# A nanobody against a bacterial thioredoxin domain

The nanobody covers a mixed surface on its target, a bacterial thioredoxin domain-containing protein. One helix offers aromatic and methionine side chains, a second carries acidic residues and runs into a loop, and nearby strands complete the site. The structures here are all predictions, and every effect on binding is a computed judgement of the modelled interface, not a measurement.

Target sequence: MFEGFKEVTDKDFYKAVMMNPKPSVVVFTDPNNPANEQIKPILEKYQKLYGDKIDFFYMDVTKNTSFEDFGIFNFPAILYFRDTMELDRHDFIPTEEMVEQAIKRLLRMV

Starting nanobody: QVQLQESGGGLVQPGGSLRLSCAASGTDLSKGLVGWYRQAPGKERELVASIMRKGIIYYAESVEGRFTISRDNVKNTLYLQMNSLKPEDTAMYYCRDFRGRSWGQGTQVTVSS

Folding the sequences together gives this model.
């Protein structure tokens, strides 16, 4: 899937993401979606840069339903969480600049 | 269009109780994650309690045992029963529907002697 990302499922999503004291990035997708290749290099870059400060997760939407709680209907989707709050989302293929800005907001650098 | 209307806030003494309500229109609160946040002066909003589509409930540690979240699916209304209120519970309380990313206007809770 995505290098350095941890899988989350319905069983552990709430505690791993919503209750995480660290900021997190969650990708919701079907592992077989060819569009994943458009976001993978961007997200793996930021995982390498900030993986010690941000937890990076993915959820397989073919095996889980927790994404419905957030009203996600287009995949892949990227959600950004800090302090129990969703700060940003991209339910479309973002540019690298869009991802960078969301990451900077998670880290309070903007 | 989604509208969230909080009510039920007020001034109470320590140890008192309040029940907050959030009436929703344009969204079905039973179909996703909904919850209550609060924001004290000079602080960021924090999650107080939430209820998932499947009924799993979360409480912040600071309110567990004192606050009860519930959802009335017929009235499309979210509630927060707040008992044993403390001065540190003083804040603006907001209802949130995570599917619509909407916030209500908030309702003020003030706990002071």
């Amino acid at each position: 899937m995505f290098e350095g990302f941890k899988e989350v499922t319905d069983k552990d999503f709430y505690k791993a993401v919503m209750m995480n004291p660290k900021p997190s990035v969650v990708v919701f997708t079907d592992p077989n979606n060819p569009a994943n290749e458009q976001i993978k290099p961007i997200l793996e870059k930021y995982q390498k840069l900030y993986g010690d400060k941000i937890d990076f997760f993915y959820m397989d939407v073919t095996k889980n339903t927790s994404f419905e709680d957030f009203g996600i209907f287009n995949f892949p989707a990227i959600l950004y969480f800090r302090d129990t709050m969703e700060l940003d989302r991209h339910d479309f293929i973002p540019t690298e600049e869009m991802v960078e800005q969301a990451i900077k907001r998670l880290l309070r650098m903007v | 269009q989604v509208q969230l209307q909080e009510s039920g806030g007020g001034l109470v003494q320590p140890g008192g109780s309040l029940r907050l309500s959030c009436a929703a229109s344009g969204t079905d609160l039973s179909k996703g994650l909904v919850g209550w946040y609060r924001q004290a002066p000079g602080k960021e909003r924090e999650l107080v309690a939430s209820i998932m589509r499947k009924g799993i409930i979360y409480y912040a540690e600071s309110v567990e045992g004192r606050f009860t979240i519930s959802r009335d699916n017929v009235k499309n209304t979210l509630y927060l029963q707040m008992n044993s209120l403390k001065p540190e519970d003083t804040a603006m309380y907001y209802c949130r529907d995570f599917r619509g990313r909407s916030w209500g206007q908030g309702t003020q809770v003030t706990v002071s002697s």

Residues are numbered sequentially along each chain, not by an antibody scheme. At the start, the binder's CDR loops lie over the target's Tyr14, Met18, Met19 and the stretch from Thr65 to Gly71, while its framework meets target Thr84, Met85 and Arg108. Each step makes swaps in the working design, the best so far, and is compared with it.

## The helical face

Step 1, Y58L/R101L, is predicted to be deleterious. Binder Tyr58 in CDR2 rests against target Tyr14 and Met19, while Arg101 in CDR3 only grazes target Glu86 and Leu87. The variant cannot be placed reliably on the target. Losing the ring is a plausible cause, but the swaps are not separated.

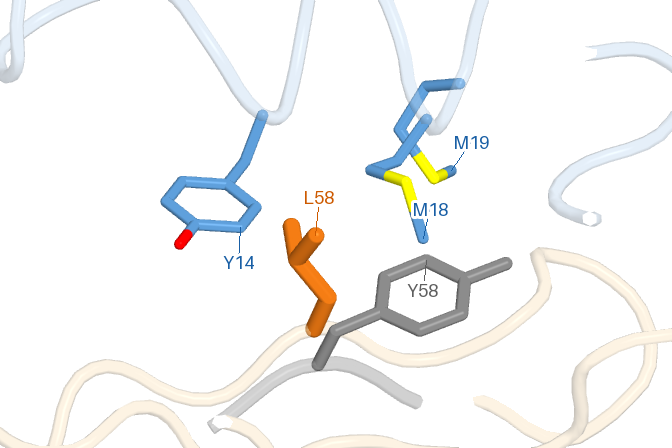
Y58L beside target Tyr14, Met18 and Met19, with the old side chain gray, the new one orange and target residues blue. Dashes in these pictures mark polar contacts in a single prediction; the text goes by what most predictions agree on, which may be fewer bonds.

Step 2 is R53K, and the predicted effect is neutral. In CDR2, lysine keeps arginine's salt bridge to target Glu68 and backbone hydrogen bond to target Asp69, but drops the hydrogen bond to target Thr65. That bond seems dispensable while the charge remains. The working design keeps Arg53.

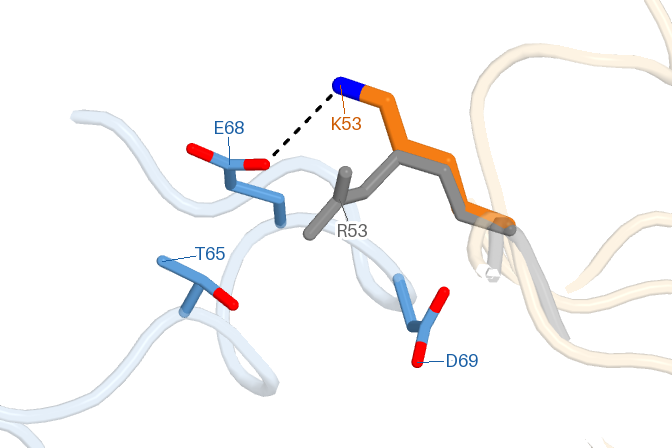
R53K with target Thr65, Glu68 and Asp69.

With F98L in step 3, the modelled interface deteriorates sharply. Binder Phe98 in CDR3 lies against target Met18 and Phe70, and the leucine variant has no dependable pose. Leucine is also hydrophobic, so this patch probably needs the size or flat face of the ring.

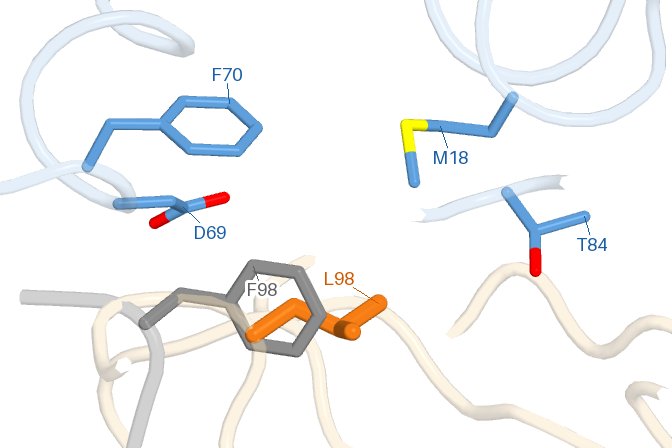
F98L near target Met18, Asp69, Phe70 and Thr84.

Step 4, F98Y/R101S, is predicted to be strongly deleterious. Again no reliable complex emerges. Tyrosine keeps the ring but adds a hydroxyl, which may be hard to accommodate by target Met18 and Phe70, although the loss of binder Arg101 could also contribute.

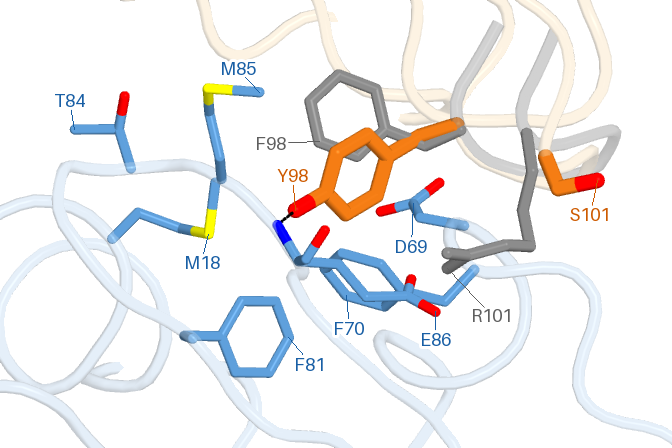
F98Y/R101S with target Met18, Phe70, Met85 and Glu86.

In step 5, L33N/R53K, the modelled interface deteriorates severely. Binder Leu33 in CDR1 sits against target Asp69 and Phe70 and hydrogen-bonds to Asp69 through its backbone. The variant's placement is uncertain. Since R53K alone is neutral, the likely cause is polar asparagine in a spot suited to a nonpolar side chain. The starting sequence remains the working design.

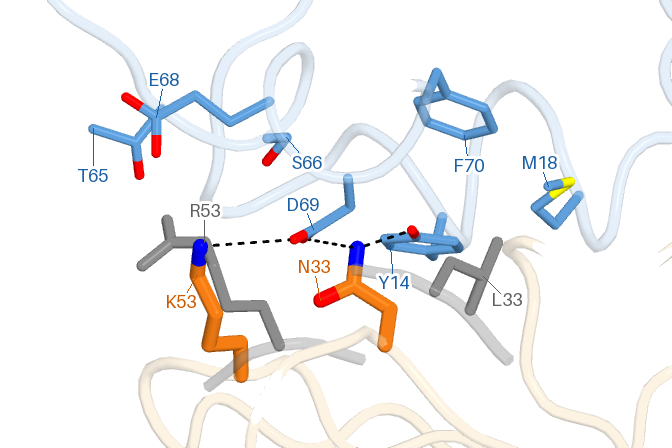
L33N/R53K among target Tyr14, Thr65, Glu68, Asp69 and Phe70.

## Around the target's Asp69 and Tyr14

With R99Y in step 6, the modelled interface improves greatly. Binder Arg99 in CDR3 lies against target Phe70 and Gly71. Tyrosine instead covers target Gly71 and Phe73, and its backbone forms a hydrogen bond with the backbone of target Asp69. Binder Tyr37 also gains a hydrogen bond to target Thr84. Glycine leaves room for a flat ring to approach the main chain, which may be what seats the loop. R99Y enters the working design.

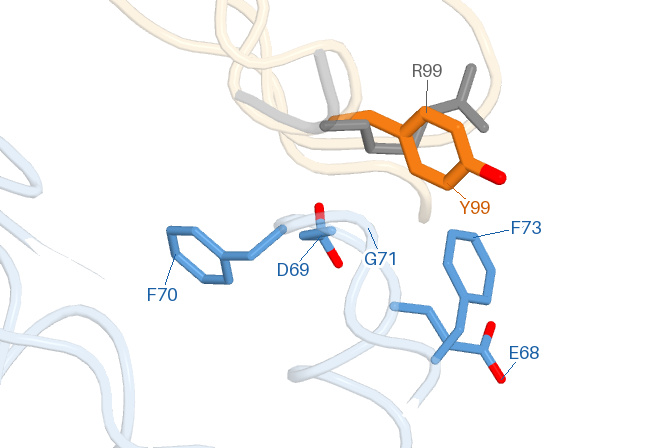
R99Y alongside target Asp69, Phe70, Gly71 and Phe73.

Step 7, Y58M, is predicted to be deleterious. Binder Tyr58 now touches only target Tyr14, whereas methionine reaches both Tyr14 and Met19. The added contact does not explain the loss; perhaps a rigid ring suits this helix better than a flexible chain.

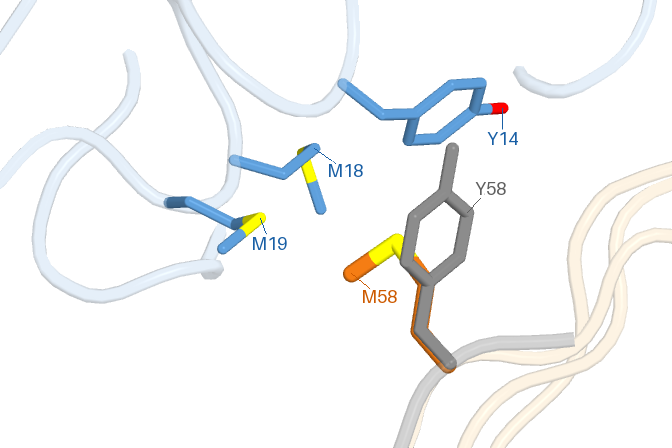
Y58M beside target Tyr14, Met18 and Met19.

Step 8 pairs L33Y/R101Q, and the modelled interface deteriorates markedly. Binder Tyr33 adds target Met18 to leucine's contacts but loses a backbone hydrogen bond to target Asp69. Gln101 hydrogen-bonds to target Arg89, giving up the salt bridge that Arg101 makes with target Glu86 in the working design. Binder Arg53 gains a salt bridge to Asp69, but binder Ser50 and Tyr58 lose hold of target Tyr14, and the bond from binder Tyr37 to target Thr84 goes. The bulky ring may displace its neighbours, though neither swap is isolated.

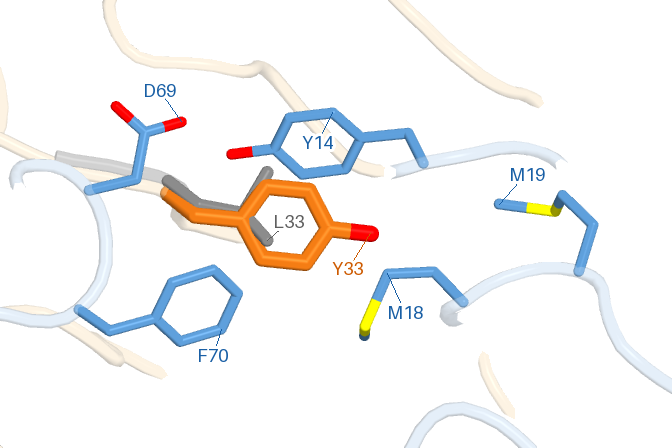
L33Y with target Tyr14, Met18, Asp69 and Phe70.

G32L/Y99L, step 9, is predicted to be highly deleterious. Binder Gly32 in CDR1 just brushes target Glu68 and Asp69, so leucine may crowd them, while the other swap removes the ring from target Gly71 and Phe73. Without a trustworthy pose, either could be responsible.

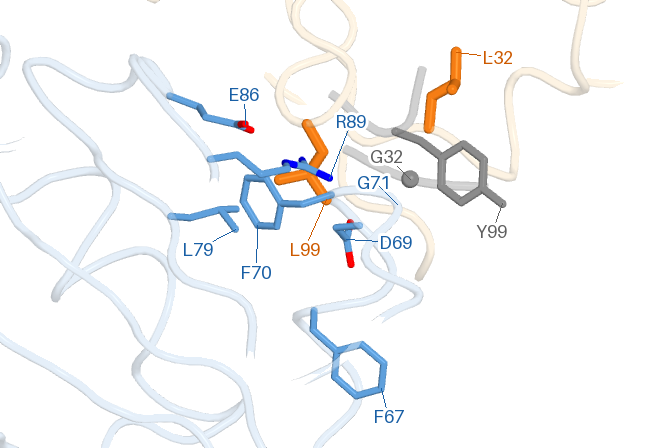
G32L/Y99L laid onto the earlier design's pose, near target Asp69, Phe70 and Gly71.

Step 10 tries Y99S alone, and the modelled interface deteriorates steeply. No convincing complex is found. Serine could in principle make the same backbone bond to target Asp69, so the ring's cover of target Gly71 and Phe73 appears to be what matters. Tyr99 stays.

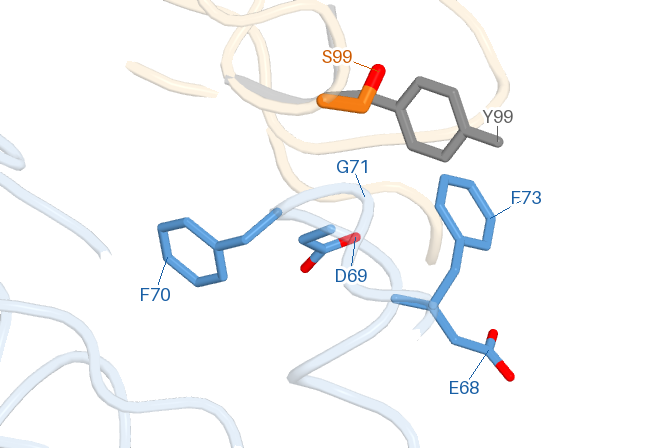
Y99S next to target Asp69, Gly71 and Phe73.

## CDR2 and the target's Tyr14 helix

Step 11, S50D/Y58F, is predicted to be beneficial. Binder Asp50 keeps serine's hydrogen bond to target Tyr14 and also presses against that residue. Phe58 extends the ring's contact from Tyr14 to target Lys15 and Met19. A carboxylate is a good acceptor for a tyrosine hydroxyl, and phenylalanine suits the helix's nonpolar surface, so either may help. Both join the working design.

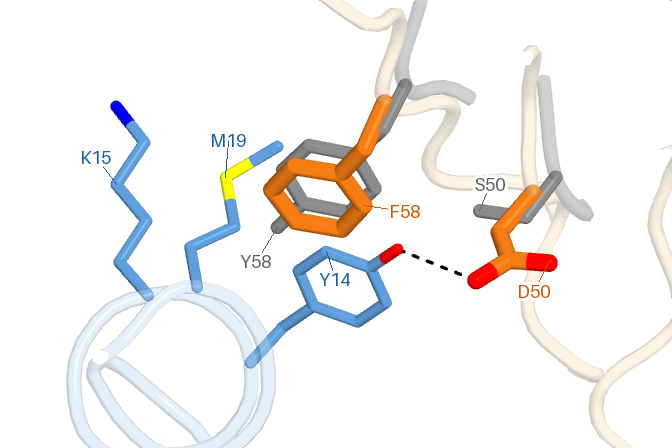
S50D/Y58F with target Tyr14, Lys15 and Met19.

In step 12, K31Q/F58M/Y59F/R101L, the modelled interface deteriorates substantially. Binder Met58 retains only target Tyr14, and Leu101 stays against target Arg89 without the salt bridge to target Glu86. Binder positions 31 and 59 have only marginal contacts to lose. The result agrees with a preference for a ring at 58 but does not isolate it.

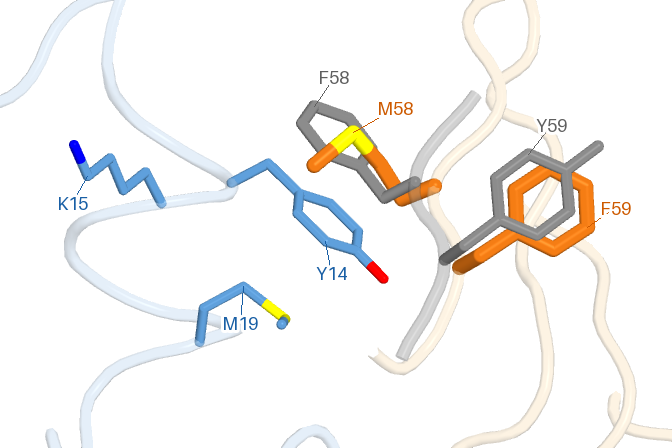
F58M and Y59F near target Tyr14, Lys15 and Met19.

Step 13, K31R/D50S/K54D/F58Y, is predicted to be very deleterious. Reverting binder positions 50 and 58 gives up the contacts gained in step 11. Asp54 loses lysine's hydrogen bond to target Thr65, binder Met52 leaves target Asp69, and Arg31 only skims target Glu68. A negative charge at 54, near this acidic helix, may add to the cost of the reversions.

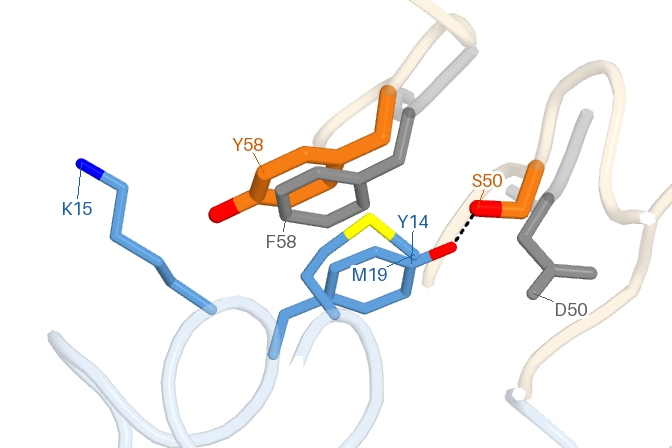
D50S and F58Y facing target Tyr14, Lys15 and Met19.

## The helical face and the Thr84 edge

With L33M/I56V/I57A/G100N in step 14, the modelled interface improves. Binder Met33 reproduces leucine's contacts with target Tyr14, Asp69 and Phe70, including the backbone bonds. The other swapped positions make no lasting contact before or after. Binder Arg96 gains a hydrogen bond to the backbone of target Thr84, while binder Phe58 slips off target Met19. These contacts do not clearly explain the gain, and no single swap can be credited. All four are carried forward.

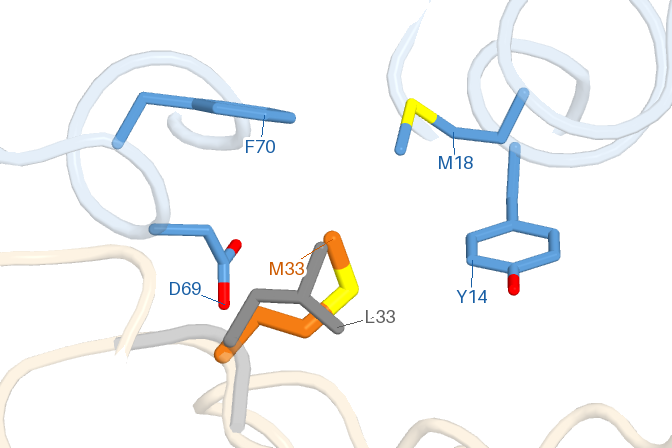
L33M among target Tyr14, Met18, Asp69 and Phe70.

Step 15, R96M, is predicted to be neutral. This CDR3 position trades its bond to the backbone of target Thr84 for a nonpolar contact with target Met85. Binder Tyr37 picks up hydrogen bonds to Thr84, which may compensate. Arg96 is retained.

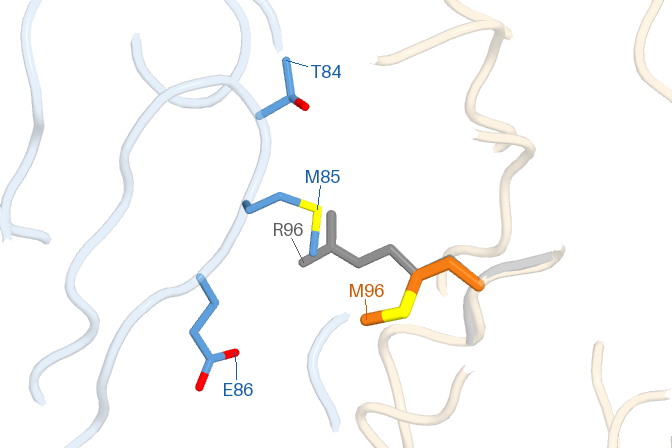
R96M beside target Thr84, Met85 and Glu86.

Step 16 combines Y59F/R96Y/F98L/R101P, and the modelled interface deteriorates heavily. Binder Leu98 keeps target Phe70 and adds a backbone bond to target Arg89, but loses target Met18. Tyr96 gives up the bond to target Thr84, which binder Tyr37 takes over; Pro101 stays against Arg89, and Phe59 has no stable contact. Binder Met33, Arg45 and Lys54 also lose target Phe70, Met85 and Thr65, respectively. Given step 3, F98L is a likely contributor, and proline may reshape the loop.

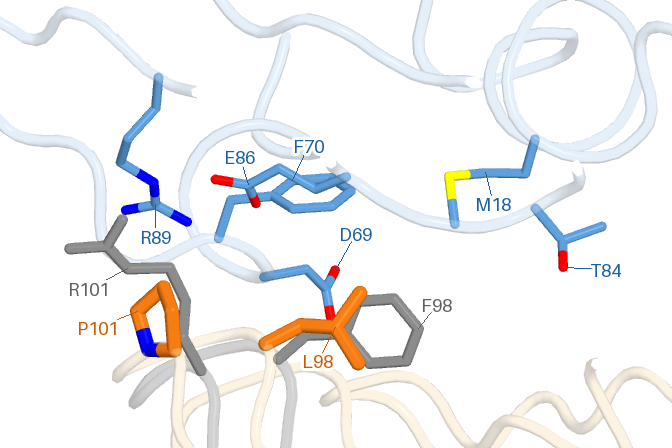
F98L and R101P with target Met18, Phe70, Glu86 and Arg89.

R96K in step 17 leaves the modelled interface about as good as before. Lysine makes no persistent contact, and binder Tyr37 again hydrogen-bonds to target Thr84. The bond from Arg96 therefore looks replaceable. The working design is unchanged.

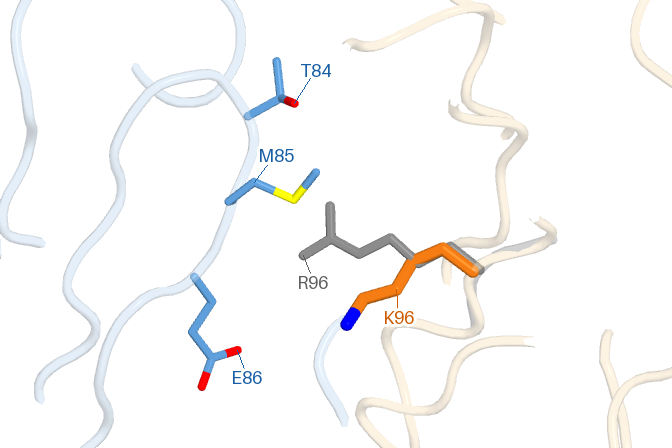
R96K near target Thr84, Met85 and Glu86.

For step 18, M52F, the prediction is neutral. In CDR2, phenylalanine keeps methionine's contact with target Asp69 and adds target Tyr14. Binder Arg53 shifts its hydrogen bond to the backbone of target Thr65 and gains a salt bridge with Asp69. The extra contacts bring no net predicted benefit, and Met52 stays.

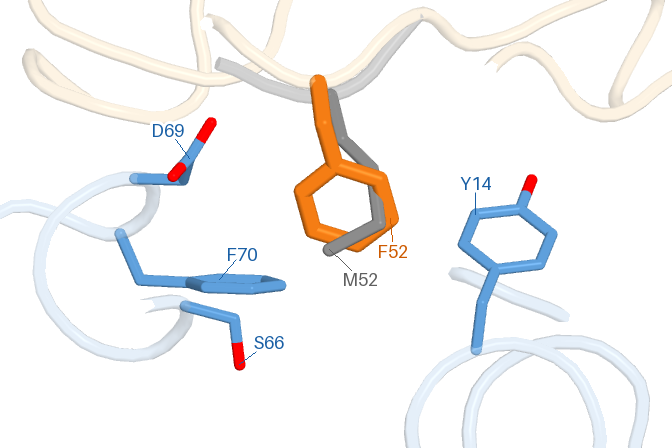
M52F with target Tyr14, Ser66, Asp69 and Phe70.

## The whole interface

The best design is the one from step 14, carrying L33M/S50D/I56V/I57A/Y58F/R99Y/G100N. Its interface is confidently modelled and predicted to be far better than the starting one.

Final nanobody: QVQLQESGGGLVQPGGSLRLSCAASGTDLSKGMVGWYRQAPGKERELVADIMRKGVAFYAESVEGRFTISRDNVKNTLYLQMNSLKPEDTAMYYCRDFYNRSWGQGTQVTVSS

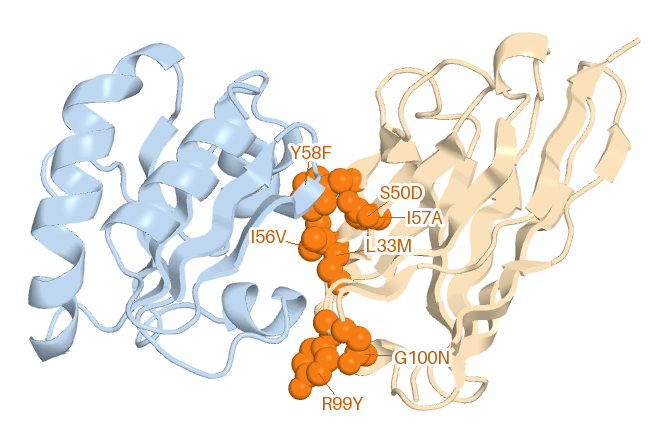
The final complex, with the target pale blue, the binder pale orange and side chains that differ from the start as orange spheres.

The predictions favor aromatic rings at three binder positions: Phe98 against target Met18 and Phe70, Tyr99 over target Gly71 and Phe73, and a ring at 58 against target Tyr14, with phenylalanine alongside Asp50 the best pairing tried. They favor leucine or methionine at binder 33, its backbone bonded to target Asp69. The best design also keeps basic residues at 53 and 54 by the acidic helix, and framework contacts with target Thr84, Met85 and Arg108. There is latitude at binder 52, 53 and 96, where the single swaps tried are neutral.

The clearest things to avoid, by these predictions, are leucine at binder 98, serine at 99, methionine at 58 and asparagine at 33. Tyrosine at 33 or 98, leucine at 32, aspartate at 54 and replacements for Arg101 are also suspect, though they appear only in combination with other swaps.